# Substitutions in a minibinder designed against a bacterial DUF1330 domain-containing protein

Target sequence: MQVNSQIDESVQQLCVWYGDGHDDLSPKADQWRLILERPANQPITLINFFKFRSIAEYPQDNHQISENISGQDAFNQYASISISTMERVGGRFLLVGPYEGVFLGQDEDWDLVAIGSYPNLESFMGLHTDLDYRNAYCHRKAACEHQKVILCSS

Starting minibinder (89 residues): MSASDLNTEEEMRRFVEEYLDETFKRMLERFGADVLDDPDALIMLKKIALRFLENYLEENPSPAKAERLMEAAQEVLKEMIRELRRRFQ

Co-folded model of the target and the binder:
Amino acid sequence: MQVNSQIDESVQQLCVWYGDGHDDLSPKADQWRLILERPANQPITLINFFKFRSIAEYPQDNHQISENISGQDAFNQYASISISTMERVGGRFLLVGPYEGVFLGQDEDWDLVAIGSYPNLESFMGLHTDLDYRNAYCHRKAACEHQKVILCSS
Amino acid sequence: MSASDLNTEEEMRRFVEEYLDETFKRMLERFGADVLDDPDALIMLKKIALRFLENYLEENPSPAKAERLMEAAQEVLKEMIRELRRRFQ
Repeated sequence: MQVNSQIDESVQQLCVWYGDGHDDLSPKADQWRLILERPANQPITLINFFKFRSIAEYPQDNHQISENISGQDAFNQYASISISTMERVGGRFLLVGPYEGVFLGQDEDWDLVAIGSYPNLESFMGLHTDLDYRNAYCHRKAACEHQKVILCSS
Repeated sequence: MSASDLNTEEEMRRFVEEYLDETFKRMLERFGADVLDDPDALIMLKKIALRFLENYLEENPSPAKAERLMEAAQEVLKEMIRELRRRFQ
């Protein structure tokens, strides 16, 4: 019971850092909880689908960003930080590649697929507590018109 | 020291303190020194260390001893968080 209270507080802090997720550009509280309630030693695999905006959209108070850049260019700024942080925390990418269409099922419209793996909760939370990663996340939000991230066991 | 060898509240408390400290130190070695200036990140990583202890205890001592160890661990964590917050006021 007290472990659930600690998870609640961690979820609240993650939502402070990343947003409440109601814009679908960051996880919602229940989506963070889905990962935090799993055994800490269990590997985590996330399958990410990204659809980029033509022009990145930043909040007005973000003075670090120069004038109009493409969604792809904004995402590249995020990716440069996320790739190095993933390596440092022991994560890795199993796949990063352009989306080329649906092989089976209804049509979907994406630009990029990335599959990331974390050996345990420590690595996952190392990424999400990292200050440089937290500061870079705004580029991911500004870059993306739509996102979907699927949690898998592995 | 194995959790199954613990018989007193003092032994149990010392075991959980050591476990949490060692787990946290290993996390810091991986994540670098910059996190030391961020109390919210430190608190969250200490909570993750508690999750590793929970996993360990599910497999090792009896359920009753595991419950006592988790109660001690949560009190130790509360003390660690209070001390951390004092440092950052």

The site comprised the target's helical stretch from Gln6 to Trp17, residues Leu36 to Asn41, Arg88 and Val89, and the region from Asn120 to Arg134. The binder faced it mainly with helix 2, flanked by helix 1, the intervening loop and helix 3. All structures and effects were computed, and none was measured in the laboratory. Each candidate was compared with the parent sequence, the best design up to that point.

## Q74N

Q74N, in binder helix 3, was predicted to be neutral and was not retained. The shorter amide still lay against target Gln2, as glutamine had.

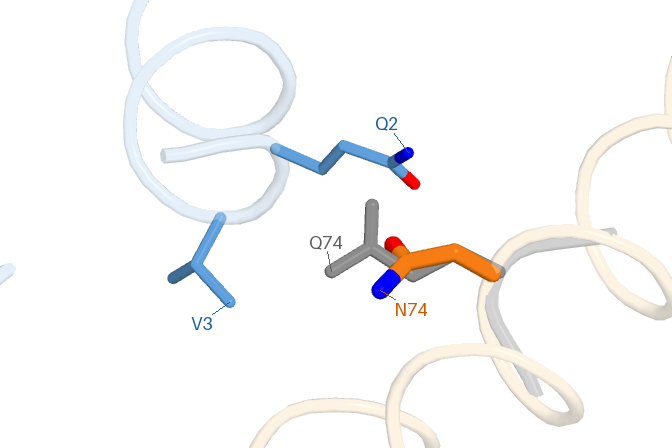
Q74N near target Gln2 and Val3, with the old side chain gray, the new one orange and target residues blue. Dashes in these pictures mark polar contacts in a single prediction; the description keeps to bonds found in a majority of the models.

## R51E

With R51E, the modelled interface deteriorated sharply. Arg51, in binder helix 2, had rested on target Ile7 and hydrogen-bonded to the backbone of Leu36 and Arg38. Glutamate cannot donate such bonds to backbone carbonyls, which probably explains why no reliable complex was predicted.

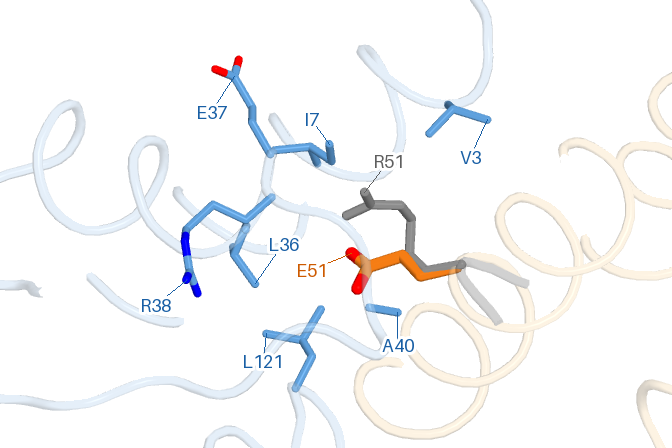
R51E overlaid on the parent pose, near target Ile7, Leu36, Glu37 and Arg38.

## L45F

L45F came out ahead in the prediction and entered the parent sequence. Both side chains at this helix 2 position touched target Thr129, and the larger ring may have covered it more fully. Elsewhere, binder Arg30 gained a hydrogen bond to the backbone of target Val89, while binder Phe31 lost one to target Arg88 and binder Asp34 approached the like-charged target Asp130.

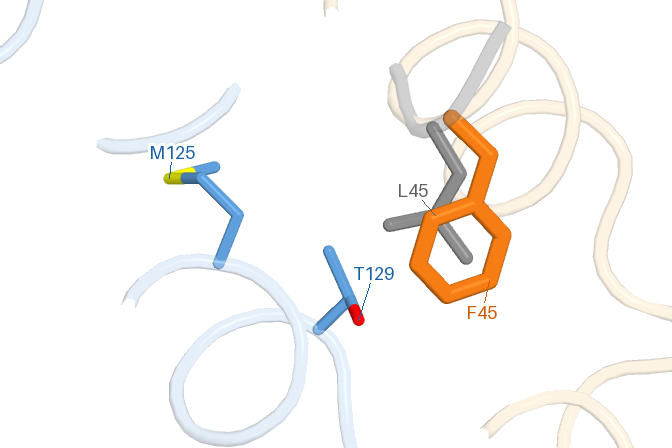
L45F beside target Met125 and Thr129.

## R26Y + E54S

The modelled interaction became much weaker with R26Y + E54S, which yielded no dependable pose. Binder Arg26 (helix 1) had formed a salt bridge with target Glu122, and binder Glu54 (helix 2) had touched target Val3. Losing the charge pair was a plausible cause, but neither substitution was tested alone.

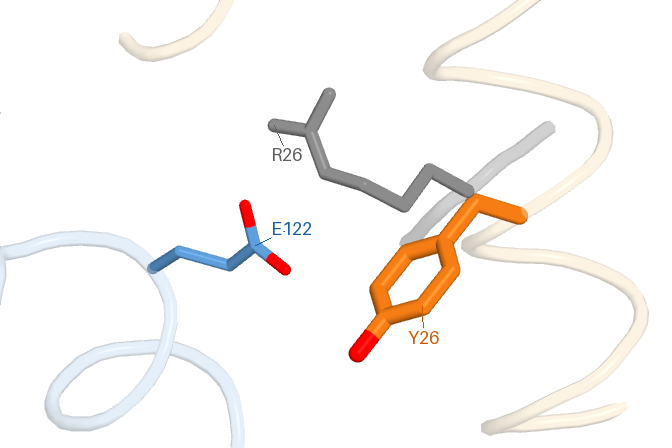
R26Y overlaid on the parent pose, near target Glu122.

## F52I

F52I improved the modelled interface and was carried forward with L45F. In binder helix 2, phenylalanine had contacted target Ala40, Asn120 and Glu122, whereas isoleucine kept only Glu122. Binder Ile48 also lost contact with target Leu121. However, binder Asn55 now lay against target Pro39 and Ala40 and hydrogen-bonded to the Ala40 backbone, suggesting that the smaller side chain let this loop sit closer.

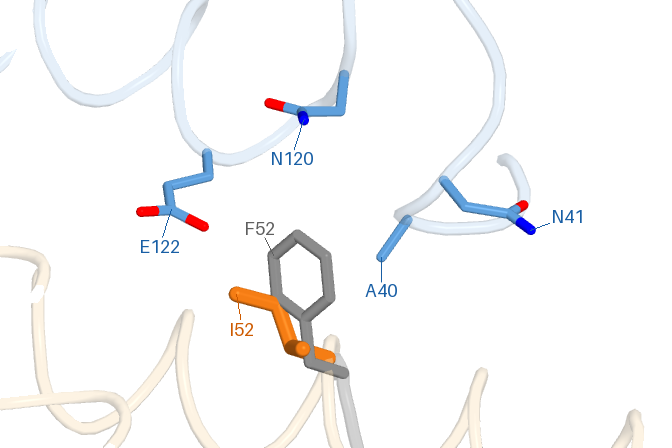
F52I among target Ala40, Asn41, Asn120 and Glu122.

## D34Q

D34Q left the prediction essentially unchanged and was set aside. Asp34, in the binder loop, had sat near the acidic target residues Asp130 and Asp132, while touching Leu131 and hydrogen-bonding to the backbone of Leu131 and Asp132. Glutamine exchanged these contacts for a hydrogen bond to Asp130, so relief of repulsion may have been offset by the lost bonds.

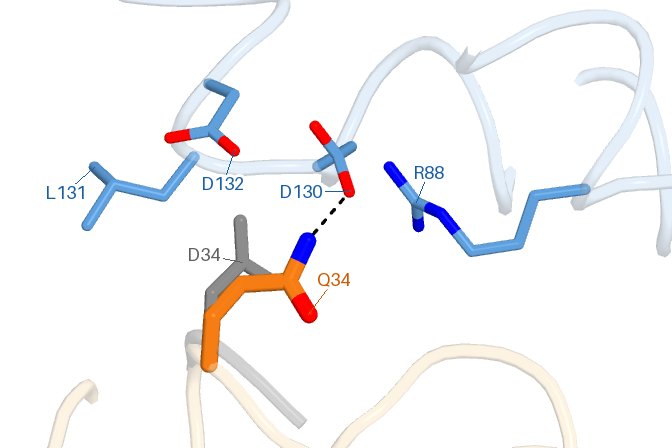
D34Q near target Arg88, Asp130, Leu131 and Asp132.

## L50A + Q74E

L50A + Q74E was predicted to be strongly deleterious. Binder Leu50 (helix 2) had contacted target Gln6, while binder Gln74 had touched target Gln2 and Val3 and hydrogen-bonded to the Val3 backbone. Neither replacement held a stable contact, and the binder shifted position. The two effects could not be separated.

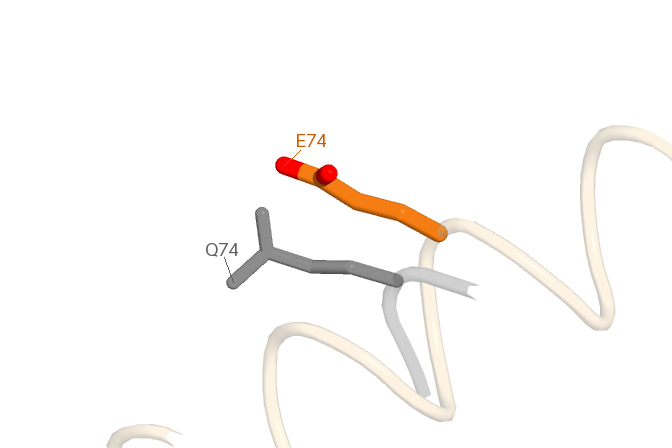
Q74E with the old binder overlaid on the new pose, where no target residue was close enough to draw.

## Q74F

Q74F alone fell far behind in the prediction, without a credible binding pose. Phenylalanine could not reproduce the hydrogen bond from binder Gln74 to the target Val3 backbone, and its ring may have crowded the target's N terminus. The earlier tolerance of asparagine was consistent with a preference for a modest, uncharged polar group.

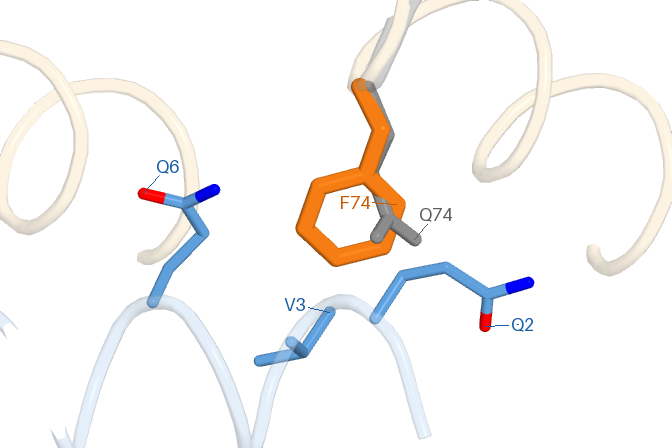
Q74F overlaid on the parent pose, near target Gln2, Val3 and Gln6.

## F31A + K47R

The modelled interaction grew stronger with F31A + K47R, and both joined L45F and F52I in the parent sequence. In the binder loop, alanine gave up the contacts of Phe31 with target Val89, Glu122 and Gly126, only grazing Arg88. In binder helix 2, Arg47 kept the lysine's salt bridge to target Glu9, added a hydrogen bond to Gln6 and lay against Glu9 and Ser10. Binder Arg30 lost its salt bridge to target Glu122 but gained contacts with Arg88 and Val89. Arginine's broader bonding or the space freed by alanine might have helped, but neither was isolated.

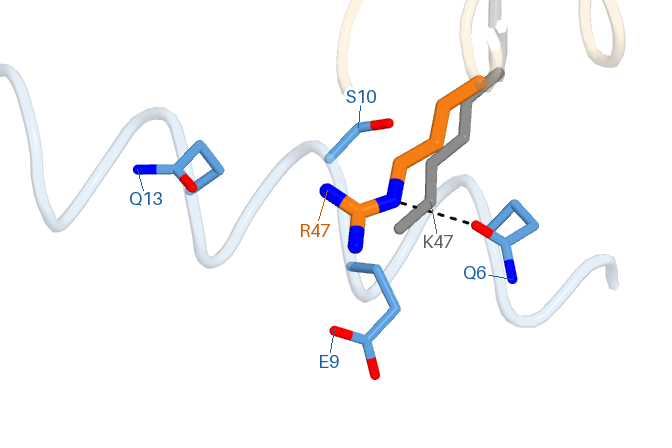
K47R beside target Gln6, Glu9, Ser10 and Gln13.

## L50F + Q74F

L50F + Q74F caused a large deterioration of the modelled interface, leaving no reliable pose. Binder Leu50 had contacted target Gln6, whereas binder Gln74 no longer had a persistent partner. Because Q74F had been deleterious alone in an earlier parent, the result said little about L50F.

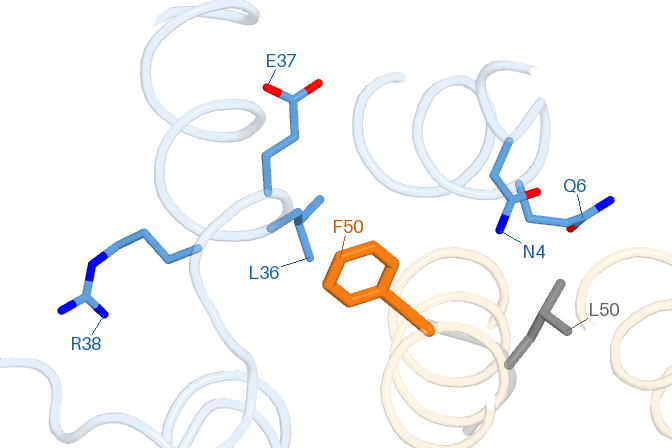
L50F overlaid on the parent pose, near target Asn4, Gln6 and Leu36 to Arg38.

## N55Q + Q74F

For N55Q + Q74F, the predicted interaction was far weaker, and the binder could not be placed with confidence. A longer amide might have disturbed the fit of binder Asn55 against target Pro39 and Ala40, including its backbone hydrogen bond. Q74F again confounded the comparison.

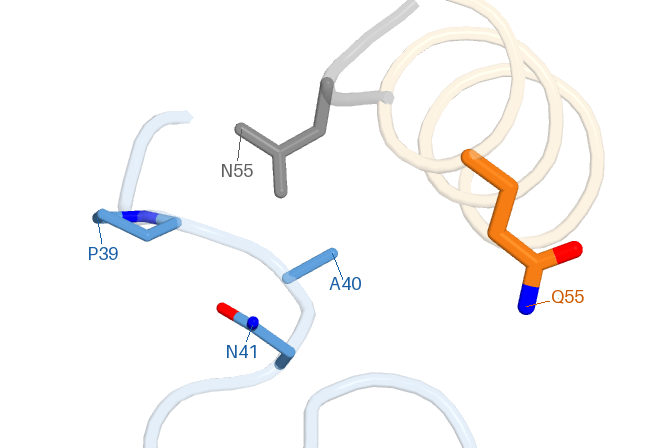
N55Q overlaid on the parent pose, near target Pro39, Ala40 and Asn41.

## R30L

R30L, in binder helix 1, made no appreciable difference to the prediction and was not adopted. Leucine lost the hydrogen bond to the target Val89 backbone but still lay against that residue and also touched Glu122. The bond from the binder's own backbone to target Arg88 persisted, suggesting that the positive charge was dispensable here.

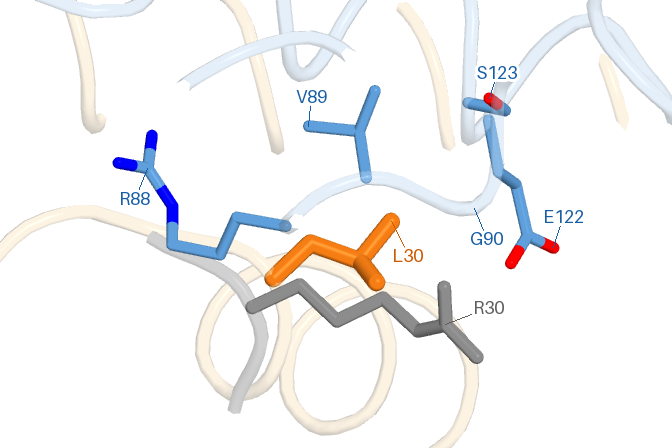
R30L near target Arg88, Val89, Gly90 and Glu122.

## A41L + E54V

A41L + E54V came out far behind in the prediction. Binder Ala41, in helix 2, had only brushed target Trp17, Thr129 and Arg134, and binder Glu54 had no lasting contact. Leucine reached target Thr129 and valine reached Val3, but the pose moved, and binder Met27, Arg30 and Asp40 lost contacts with target Glu122, Val89 and Trp17, respectively. Added bulk may have displaced the binder, although neither substitution was isolated.

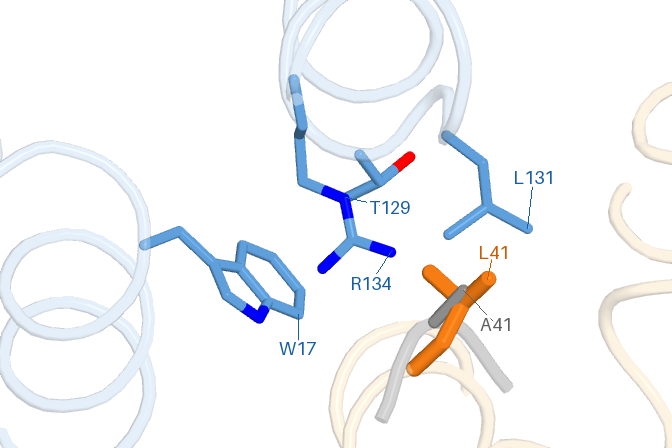
A41L among target Trp17, Thr129, Leu131 and Arg134.

## D34Q in the updated parent

In this background, D34Q was again predicted to be neutral and was left out. Binder Asp34 now had no consistent partner, while glutamine touched target Leu131 and hydrogen-bonded to Asp132. These gains may have been balanced by contacts lost between binder Asp40 and target Trp17, and between binder Met44 and target Leu14.

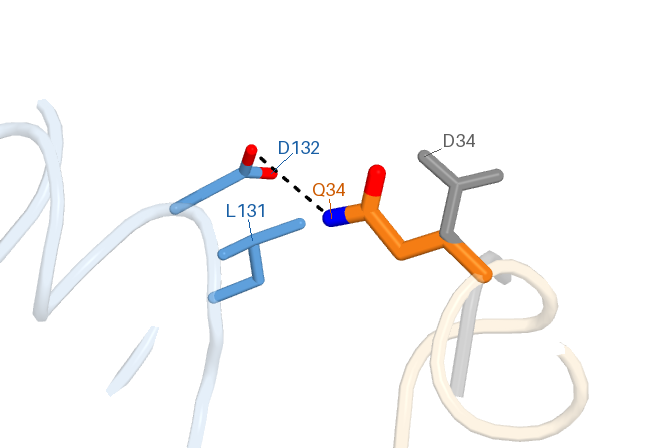
D34Q beside target Leu131 and Asp132.

## I81M

The modelled interface held level with I81M, so the parent sequence stood. Ile81, in binder helix 3, had scarcely reached target Gln6, and methionine made no stable contact, consistent with a peripheral position.

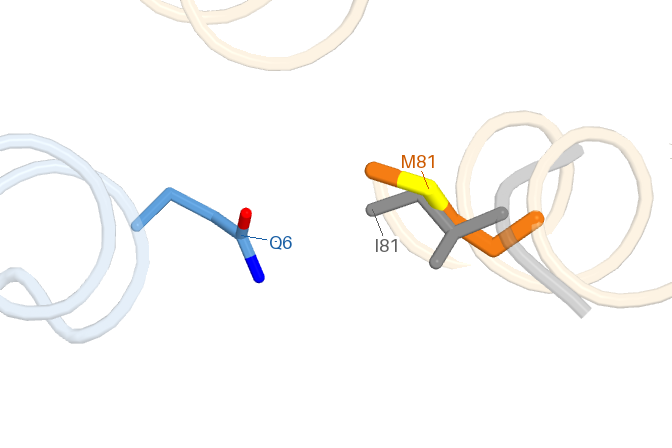
I81M near target Gln6.

## L50A + E58D

With L50A + E58D, the modelled interaction weakened greatly and no trustworthy pose emerged. Binder Leu50 had rested on target Gln6, whereas Glu58, further along helix 2, lacked a steady partner. Both candidates containing L50A had now fared poorly, which implicated the loss of leucine without isolating it.

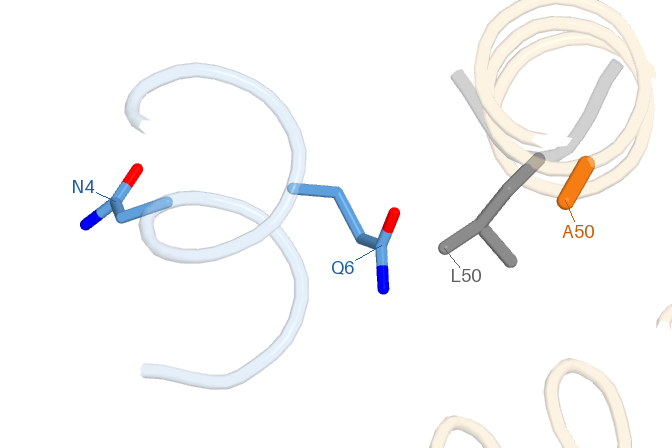
L50A near target Asn4 and Gln6.

## A41Y

A41Y was predicted to be severely deleterious and gave no convincing complex. Tyrosine probably could not fit where binder Ala41 faced target Trp17, Thr129 and Arg134. Together with the earlier leucine-containing candidate, this pointed to a tight space.

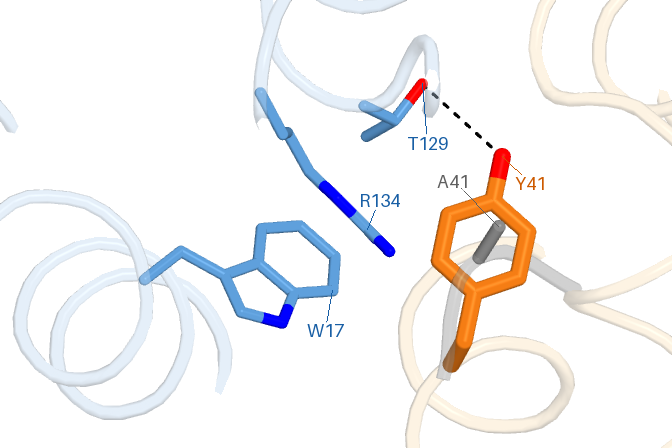
A41Y near target Trp17, Thr129 and Arg134.

## E58T

E58T had a neutral predicted effect and was not kept. Neither side chain at binder position 58 engaged the target steadily, and a new hydrogen bond from binder Glu59 to target Asn41 brought no evident benefit.

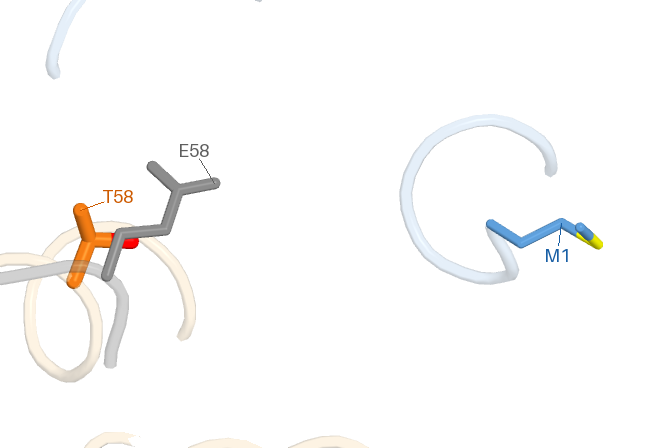
E58T near target Met1.

## Final design and predicted preferences of the target

The best design carried F31A + L45F + K47R + F52I. It came out far ahead of the starting design in the prediction, with a confidently modelled interface.

Final sequence: MSASDLNTEEEMRRFVEEYLDETFKRMLERAGADVLDDPDALIMFKRIALRILENYLEENPSPAKAERLMEAAQEVLKEMIRELRRRFQ

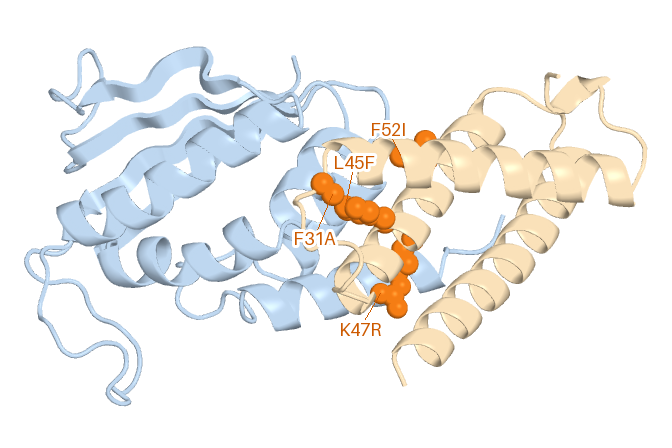
The final complex, with the target pale blue, the binder pale orange and side chains that differ from the start as orange spheres.

Binder helix 2 carried most of the interface. Its nonpolar centre placed Met44 against target Ser10, Gln13, Leu14, Trp17, Met125 and Thr129, and Ile48 against Leu121 and Met125, although neither position was varied. Beside these, the predictions favored phenylalanine at binder position 45, on target Thr129, and isoleucine over phenylalanine at 52.

Among polar groups, they favored binder Arg51 for bonding to the backbone of target Leu36 to Arg38 and, jointly with Ala31, binder Arg47 for target Gln6 and Glu9. Less direct evidence supported keeping binder Arg26 opposite target Glu122, Leu50 on target Gln6 and Asn55 at target Ala40. Binder positions 30, 34, 58 and 81 each tolerated a substitution without gain.

The predictions argued against an acidic residue at binder position 51, a bulky side chain in place of Ala41, and phenylalanine at 74, where a small or medium amide was preferable.